Mutating a minibinder against a YbjN domain-containing protein

The surface that the binder covers on this target, a YbjN domain-containing protein from Clostridiaceae bacterium, combines a stretch of helix, the edge of a sheet and several loops. The binder has 67 residues. All structures here are computed, and each mutation's effect is inferred from the modelled interface rather than measured.

Target sequence: MLSAQLIKLARDNDWKVHADEQTVFGEYNGYLFTGLEGKRFKAFITSLAGISPDALQSLIRFLDENFDVLRLRNYDFADNFLCVRIREGLLPLTTDRMAYILGQISGMMSLGDLPADACAVCGDPAKSKGLYHGLYCHLHPTCLDQEPTDFVGSNDCEEENDYDSAATDDESVDAVDDRPKADPDATHD

Starting binder: MRYEFYKSKELTEAELKEVLELAADNGVKPNPKANFQFVERTKKSDYLAALYREDGKYYLYVFERKR

This is the structural model for those sequences.
């Protein structure tokens, strides 16, 4: 079930709520995102198709350097998608906090000149937008025939509920993410 | 845990073949037209591999997340 905060985020940005009522999706700063509700986290997933090696390194460095400040639980990759999970303690993330994080991620994508319309499968420009196994992205209809990877449902990544895939516990491997919400928001480096 | 930069290198043809086989072993069908990422999960660590094609050459970027 979607939280009020994630529903508000979607409404504020003219995003859609998926029929499964577990995910939202839309455009932020020219890039396409899928947002989903986890047990003690929110997750945002976006395609990095077409990203340059320098831009990829810069994005990873940014996530590492700001890991604690952004209160990340983890981030992970499958195919051309980045998944960022943001930790929730006893209190849910506010809509403003989620929008801030989306702004930071999309800002790094923009600074890296990531093509906004690159097909999530092949990387060439695609006019069509849709759900690739529940993930909002640009993609060609012909690229739908390709077999996807097991995204986020792998051993160390939390399951994605984008199409009711098999679920596993998402907090089993990263003990630092199991802490009650006690990190100060103002902590740096 | 989080991913830390591990290494990058230009691949020989033999090394490219090994990376593509590793991707397939991890359930990923590589797309030769695009940069793609996959994660190899081992007992010690997860390795994020990003395969990049530029000017007819292939480059591998690897990030490590220890278990």
């Amino acid at each position: 079930m979607l939280s009020a905060q994630l529903i508000k985020l979607a409404r504020d940005n003219d995003w859609k709520v998926h029929a499964d009522e577990q995910t939202v999706f839309g455009e932020y700063n020219g890039y396409l995102f899928t947002g989903l509700e986890g047990k003690r986290f929110k997750a945002f997933i976006t395609s990095l198709a077409g990203i340059s090696p320098d831009a990829l390194q810069s994005l990873i460095r940014f996530l590492d350097e700001n890991f604690d400040v952004l209160r990340l639980r983890n981030y992970d990759f499958a195919d051309n998608f980045l998944c960022v999970r943001i930790r929730e303690g006893l209190l849910p993330l506010t809509t403003d906090r989620m929008a801030y994080i989306l702004g930071q991620i999309s800002g790094m994508m923009s600074l890296g000149d990531l093509p906004a319309d690159a097909c999530a499968v092949c990387g060439d420009p695609a006019k069509s937008k849709g759900l690739y196994h529940g993930l909002y992205c640009h993609l060609h209809p012909t690229c739908l025939d390709q077999e996807p990877t097991d995204f986020v449902g792998s051993n160390d990544c939390e399951e994605e509920n984008d199409y009711d895939s098999a679920a596993t516990d998402d907090e089993s491997v990263d003990a630092v993410d199991d802490r009650p919400k006690a990190d100060p928001d103002a902590t740096h480096d | 845990m989080r991913y830390e930069f591990y290494k990058s290198k230009e691949l020989t043809e033999a090394e490219l073949k090994e990376v593509l086989e590793l991707a397939a072993d991890n359930g990923v069908k590589p797309n030769p037209k695009a940069n793609f990422q996959f994660v190899e999960r081992t007992k010690k660590s997860d390795y994020l591999a990003a395969l990049y094609r530029e000017d007819g050459k292939y480059y591998l970027y690897v990030f490590e997340r220890k278990r």

Each round mutates the parent sequence, meaning the best design so far. Mutations always refer to the binder.

Round 1. Q: Q37M changes the third strand of the starting binder, which has no reliable pose from which to read contacts. Would you keep the variant or drop it?
A: Keep it; predicted binding improves. M37 rests against target L48, L56 and N80, and its backbone hydrogen bonds to N80. A flexible, nonpolar side chain probably suits the two leucines better than an amide does.

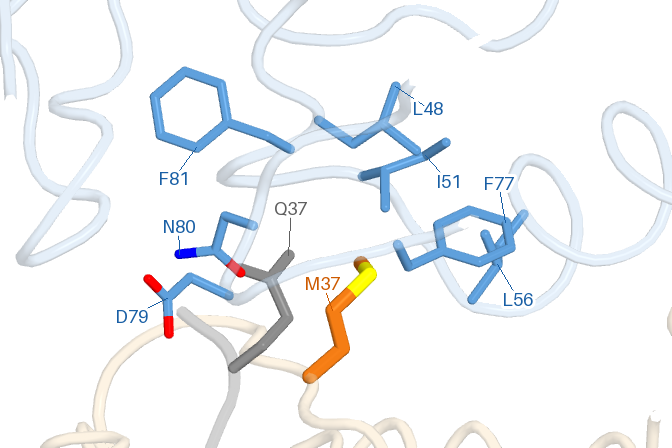
Q37M near target L48, L56 and N80, with the old side chain gray, the new one orange and target residues blue. Each close-up shows one of several predicted models, with close polar atoms joined by dashes; the text goes by what most predictions agree on, which may be fewer bonds.

Round 2. Q: G27P+Y52R replaces a loop glycine whose backbone hydrogen bonds to target T149 and a strand tyrosine lying against target S52 and P53. Is it likely to harm binding?
A: Yes, it is predicted to be very harmful, so the parent sequence stays. The model no longer places the binder with confidence. Proline restricts the backbone and arginine puts a charge where a ring sat; either could be responsible.

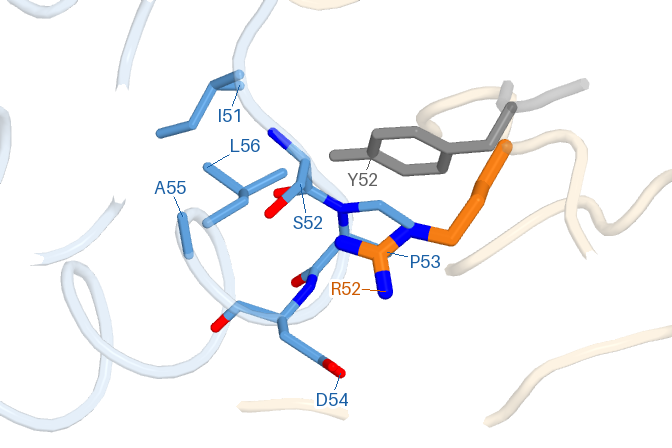
Y52R, with the variant laid onto the earlier pose, near target I51, S52 and P53.

Round 3. Q: A34R lengthens a loop residue that touches target G123. How does it look for binding?
A: Promising: modelled binding improves, and R34 carries forward. The pose shifts, yet arginine still touches G123, so the contacts do not explain the gain.

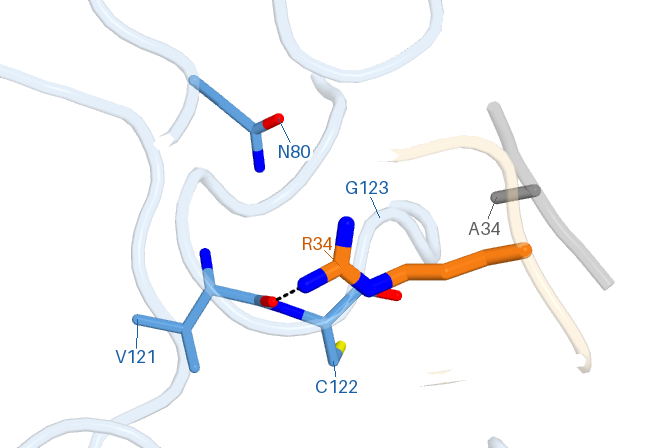
A34R beside target V121, C122 and G123.

Round 4. Q: In M1G+N35Q, M1 has no lasting target contact and loop residue N35 only grazes target G50 and I51. Could you tell me whether the variant loses or gains affinity relative to the parent sequence?
A: It gains predicted affinity, and both mutations are kept. In a shifted pose, Q35 hydrogen bonds to the backbone of target G50 and binder M37 regains packing with target N80; G1 stays free. Glutamine's longer reach may help, though neither mutation is tested alone.

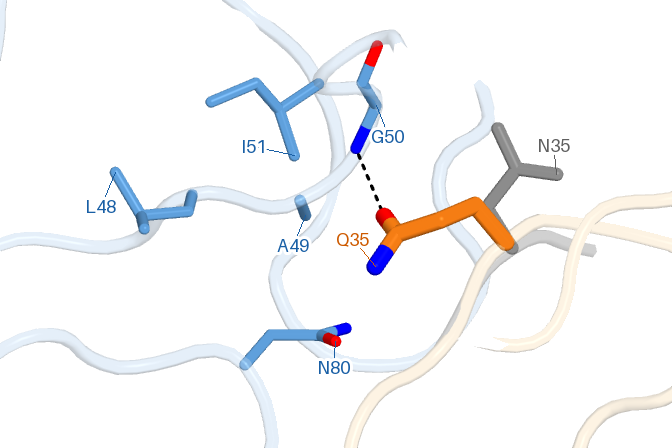
N35Q near target G50, I51 and N80, with the old binder laid onto the new pose.

Round 5. Q: M37F replaces the methionine that sits against target L48, L56 and N80. Keep it or drop it?
A: Drop it; predicted binding suffers badly. F37 retains L48 and N80 but trades L56 for target F77, and as the pose shifts, binder R34 loses its packing on target C122. The rigid ring probably fits this spot less well than a bendable chain.

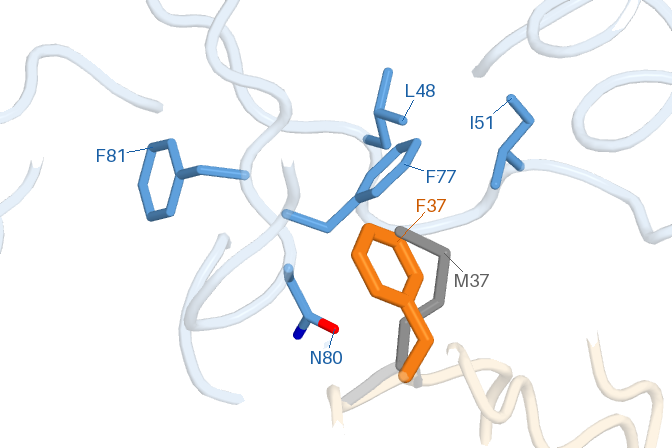
M37F near target L48, F77 and N80, with the old binder laid onto the new pose.

Round 6. Q: K66N+R67Y alters the binder's end, where K66 makes no regular contact and R67 brushes target H188 and D189. Is harm to binding likely?
A: Yes, harm is predicted, and the pair is discarded. The pose moves and neither new residue holds on to the target. Removing positive charge may matter against so acidic a protein, but the contacts say little.

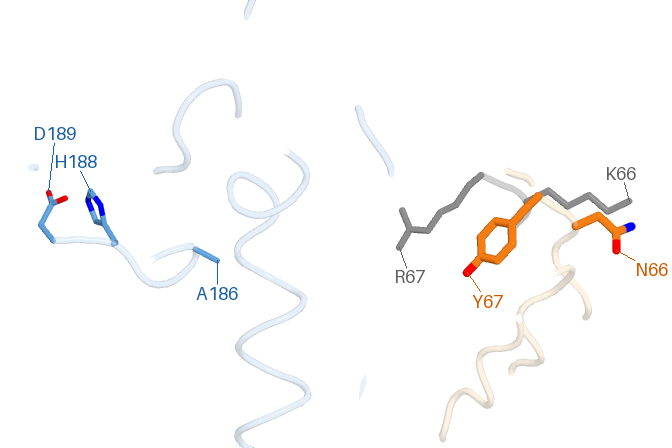
K66N+R67Y near target A186, H188 and D189.

Round 7. Q: L16K puts a charge on the binder's helix, at a leucine with no stable target contact. How does it look for binding?
A: Poor; computed binding deteriorates, so L16 stays. K16 also makes no lasting contact, but the pose shifts and binder R34 stops packing on target C122. The effect seems indirect, perhaps through the binder's own fold.

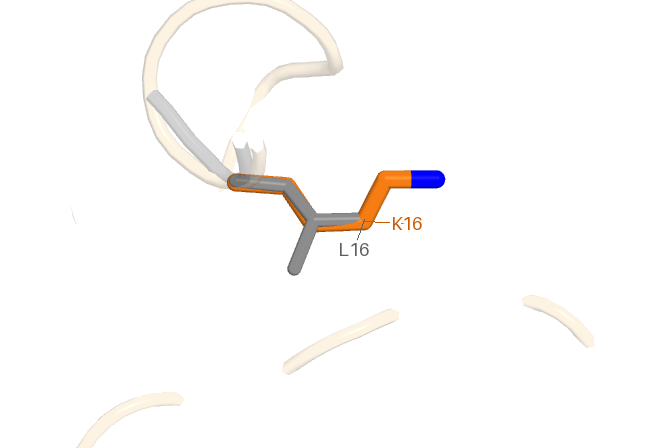
L16K, with the old binder laid onto the new pose and no target residue close enough to draw.

Round 8. Q: Q35P replaces the glutamine that hydrogen bonds to the backbone of target G50. Is affinity lost or gained?
A: Predicted affinity is lost, and Q35 remains. In the shifted pose, P35 only skims target N80. Proline cannot donate a hydrogen bond and stiffens the loop, both plausible costs here.

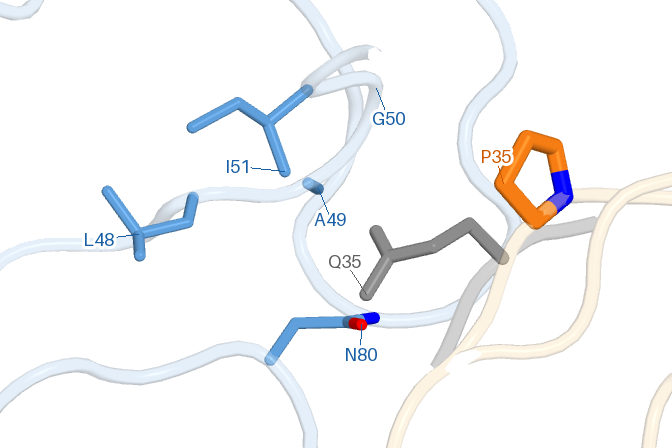
Q35P beside target G50 and N80.

Round 9. Q: Y3S shrinks a loop tyrosine that lies against target Y75 and F77, hydrogen bonds to D76 and bonds through its backbone to Y75. Would you keep it?
A: No, drop it; modelled binding falls sharply. The binder adopts a different pose, with S3 hydrogen bonding to target D64. That polar contact apparently cannot replace a ring nestled among the target's aromatic residues.

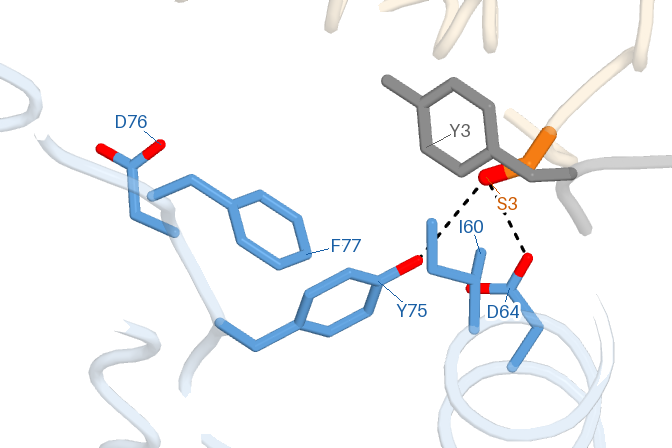
Y3S among target D64, Y75, D76 and F77.

Round 10. Q: Y3I swaps the same tyrosine, with its contacts to target Y75, D76 and F77, for a branched nonpolar residue. Is this likely to be harmful?
A: Yes, very harmful in the prediction, so Y3 stays. I3 scarcely reaches target D64. As the pose shifts, backbone hydrogen bonds rearrange around target D79 and N80, and binder R41 loses its bond to the backbone of target F77. Hydrophobicity alone seems insufficient; the ring's shape or its hydroxyl probably matters.

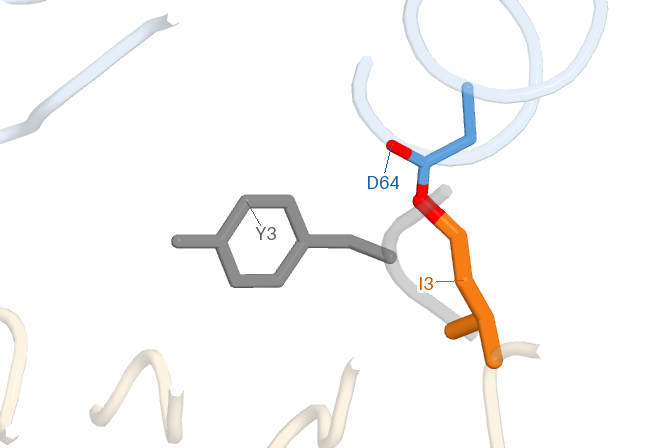
Y3I near target D64, with the old binder laid onto the new pose.

Round 11. Q: G1M+R34G restores methionine at the unengaged first position and removes an arginine that touches target C122 and forms a salt bridge with D124. How does it look?
A: Very poor; predicted binding deteriorates greatly, and the pair is dropped. The pose shifts, and neither M1 nor G34 maintains a contact. Losing the arginine is the likelier cause, though the mutations are not separated.

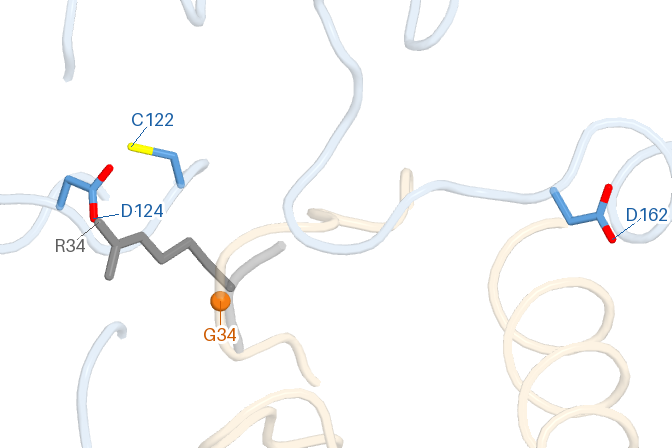
R34G near target C122 and D124.

Round 12. Q: Y52F removes the hydroxyl from the ring resting on target S52 and P53. Please tell me, does the variant lose or gain affinity?
A: It gains predicted affinity and becomes the parent sequence. F52 keeps both contacts and adds target I51, while the shifted pose lets binder Y3 pack against target D76. A wholly nonpolar ring probably settles more easily beside isoleucine and proline.

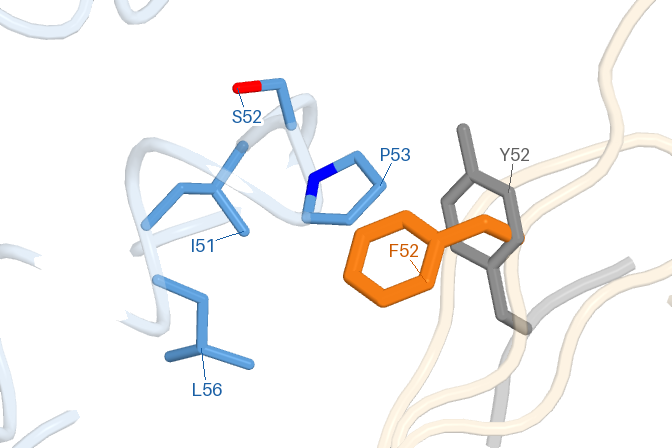
Y52F beside target I51, S52 and P53.

Round 13. Q: N26H+D55N changes a helix residue and a loop residue, neither in regular contact with the target. Would you keep the variant or drop it?
A: Drop it; computed binding suffers. The pose shifts, but H26 and N55 form no lasting contacts either, which leaves the loss unexplained.

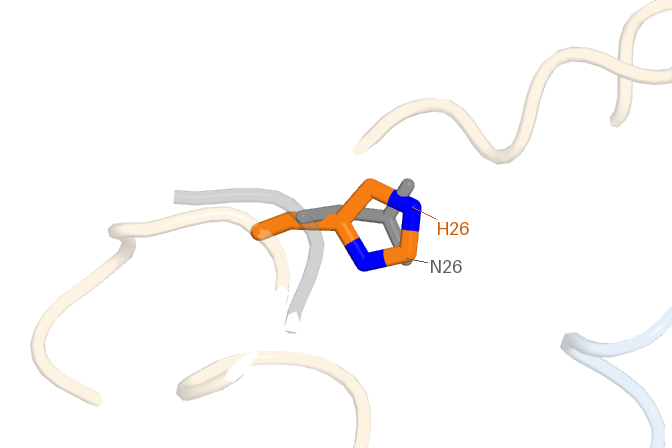
N26H, with the old binder laid onto the new pose and no target residue near enough to show.

Round 14. Q: R34Y+L48I replaces the arginine that touches target C122 and bonds to its backbone, plus a binder strand leucine lying against target F77. Is it likely to hurt binding?
A: No, it is predicted to be beneficial, and both mutations are kept. Y34 lies against target A49, N80, C122 and G123 and hydrogen bonds to the backbone of G50. Binder I48 touches target I60 as well as F77.

In the shifted pose, binder R2 meets target E65, and binder Y3 exchanges its hydrogen bonds with target Y75 and D76 for packing on I60 and a backbone bond to D64. Bridging the target's loops and extending the nonpolar contact may both help; the credit cannot be divided.

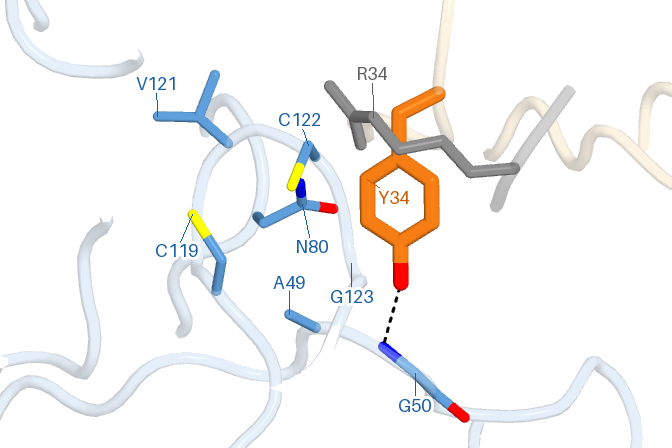
R34Y among target A49, G50, N80, C122 and G123.

Round 15. Q: G27R adds a long side chain to a loop glycine that lightly touches target T149, D150 and V152. How does it look for binding?
A: Poor; modelled binding weakens, so G27 stays. R27 finds no stable partner. The shifted binder picks up contacts with target V121, K181 and D183, but binder Q35 loses its hydrogen bonds to the backbone of target L48 and G50. The binder's loop may need glycine's flexibility.

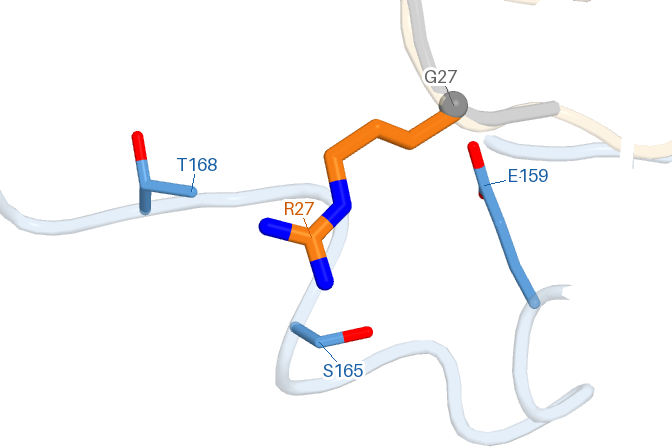
G27R near target E159, S165 and T168, with the old binder laid onto the new pose.

Round 16. Q: In Q35E+F36I, the outgoing Q35 hydrogen bonds to target N80 and the backbone of L48 and G50, while F36 rests on target D79. Is affinity lost or gained?
A: Much predicted affinity is lost, and the pair is discarded. In a different pose, E35 still bonds to target G50 but otherwise engages V121 and G123, while I36 takes over at N80. Glutamate lacks glutamine's side-chain hydrogen bond donor, though losing the ring could matter as much.

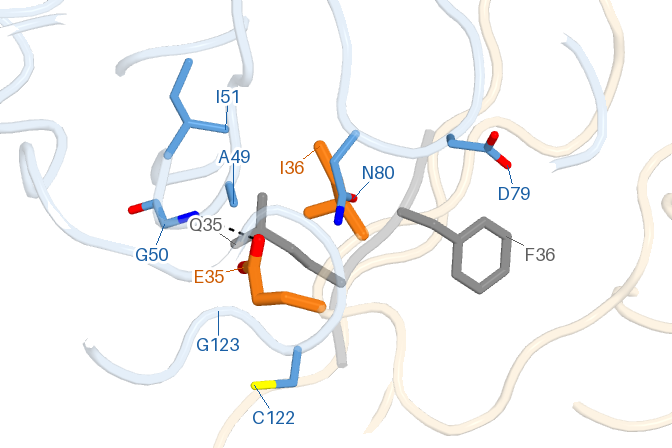
Q35E+F36I near target G50, D79, N80 and G123.

Round 17. Q: F52E puts an acid in place of the ring that covers target I51, S52 and P53. Keep it or drop it?
A: Drop it; predicted binding suffers heavily. The binder sits differently, and E52 touches only P53. A charge probably suits this largely nonpolar patch poorly, which would also fit the arginine variant in round 2.

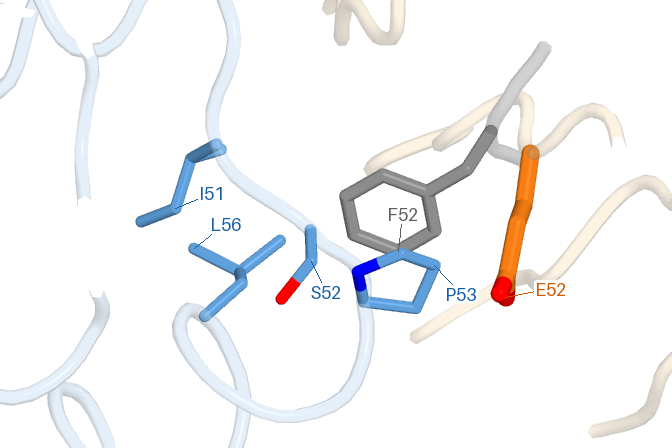
F52E beside target I51, S52 and P53.

Round 18. Q: N26K places a charge at a helix position with no consistent target contact. Is it likely to be harmful?
A: Yes, the predicted harm is large, and N26 stays. K26 grazes target V176 and K181. The pose shifts, and although binder F52 reaches target L56, binder V28 leaves target A78, and Y34 and Q35 lose hydrogen bonds to target G50 and N80, respectively. Those losses may explain the drop, but why lysine causes them is unclear.

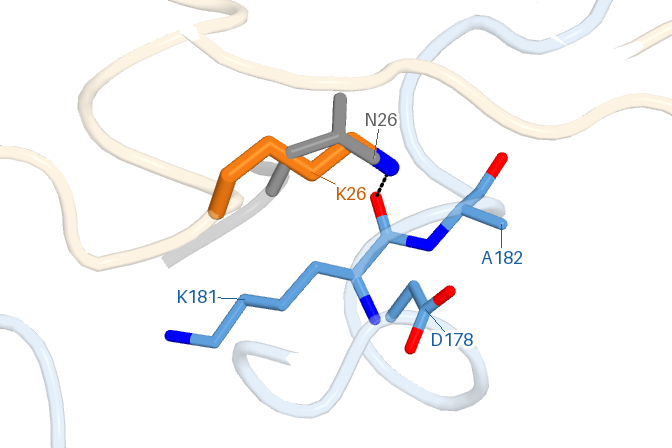
N26K near target D178, K181 and A182, with the old binder laid onto the new pose.

The best design overall comes from round 14 and carries M1G+A34Y+N35Q+Q37M+L48I+Y52F relative to the start. Its predicted binding is far better, with a confidently modelled interface.

Final binder: GRYEFYKSKELTEAELKEVLELAADNGVKPNPKYQFMFVERTKKSDYIAALFREDGKYYLYVFERKR

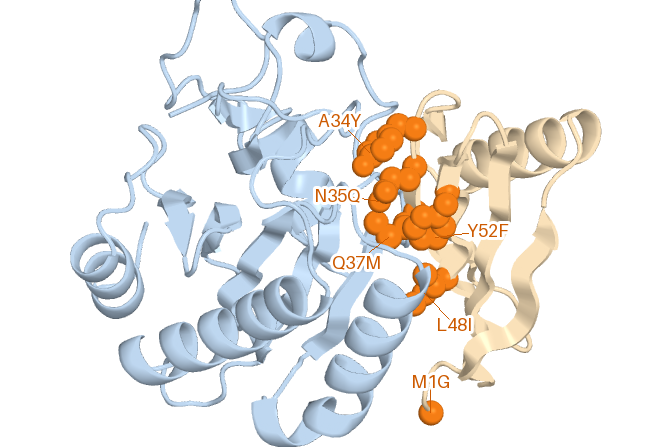
The final complex, with the target pale blue, the binder pale orange and side chains that differ from the start as orange spheres.

What does this target want from a binder? The predictions favor nonpolar side chains of the right shape: flexible methionine at binder position 37 against target L48, L56, F77 and N80, phenylalanine at 52 over target I51 and P53, and tyrosine at 3 against target I60 and Y75. Binder I48, Y61 and F63 extend this cover, though none is tested alone.

At the target's loops, the predictions favor residues that both pack and hydrogen bond: tyrosine at 34, bridging target G50 and C122, and neutral glutamine at 35, bonding to target L48, G50 and N80. Alongside them, binder F36 rests on target D79 and binder R41 forms a salt bridge with target D76.

The predictions argue against charge at 52, phenylalanine at 37, serine or isoleucine at 3, and proline at 35. They also favor leaving binder L16, N26 and G27 alone: these barely meet the target, if at all, yet a positive charge at any of them weakens modelled binding.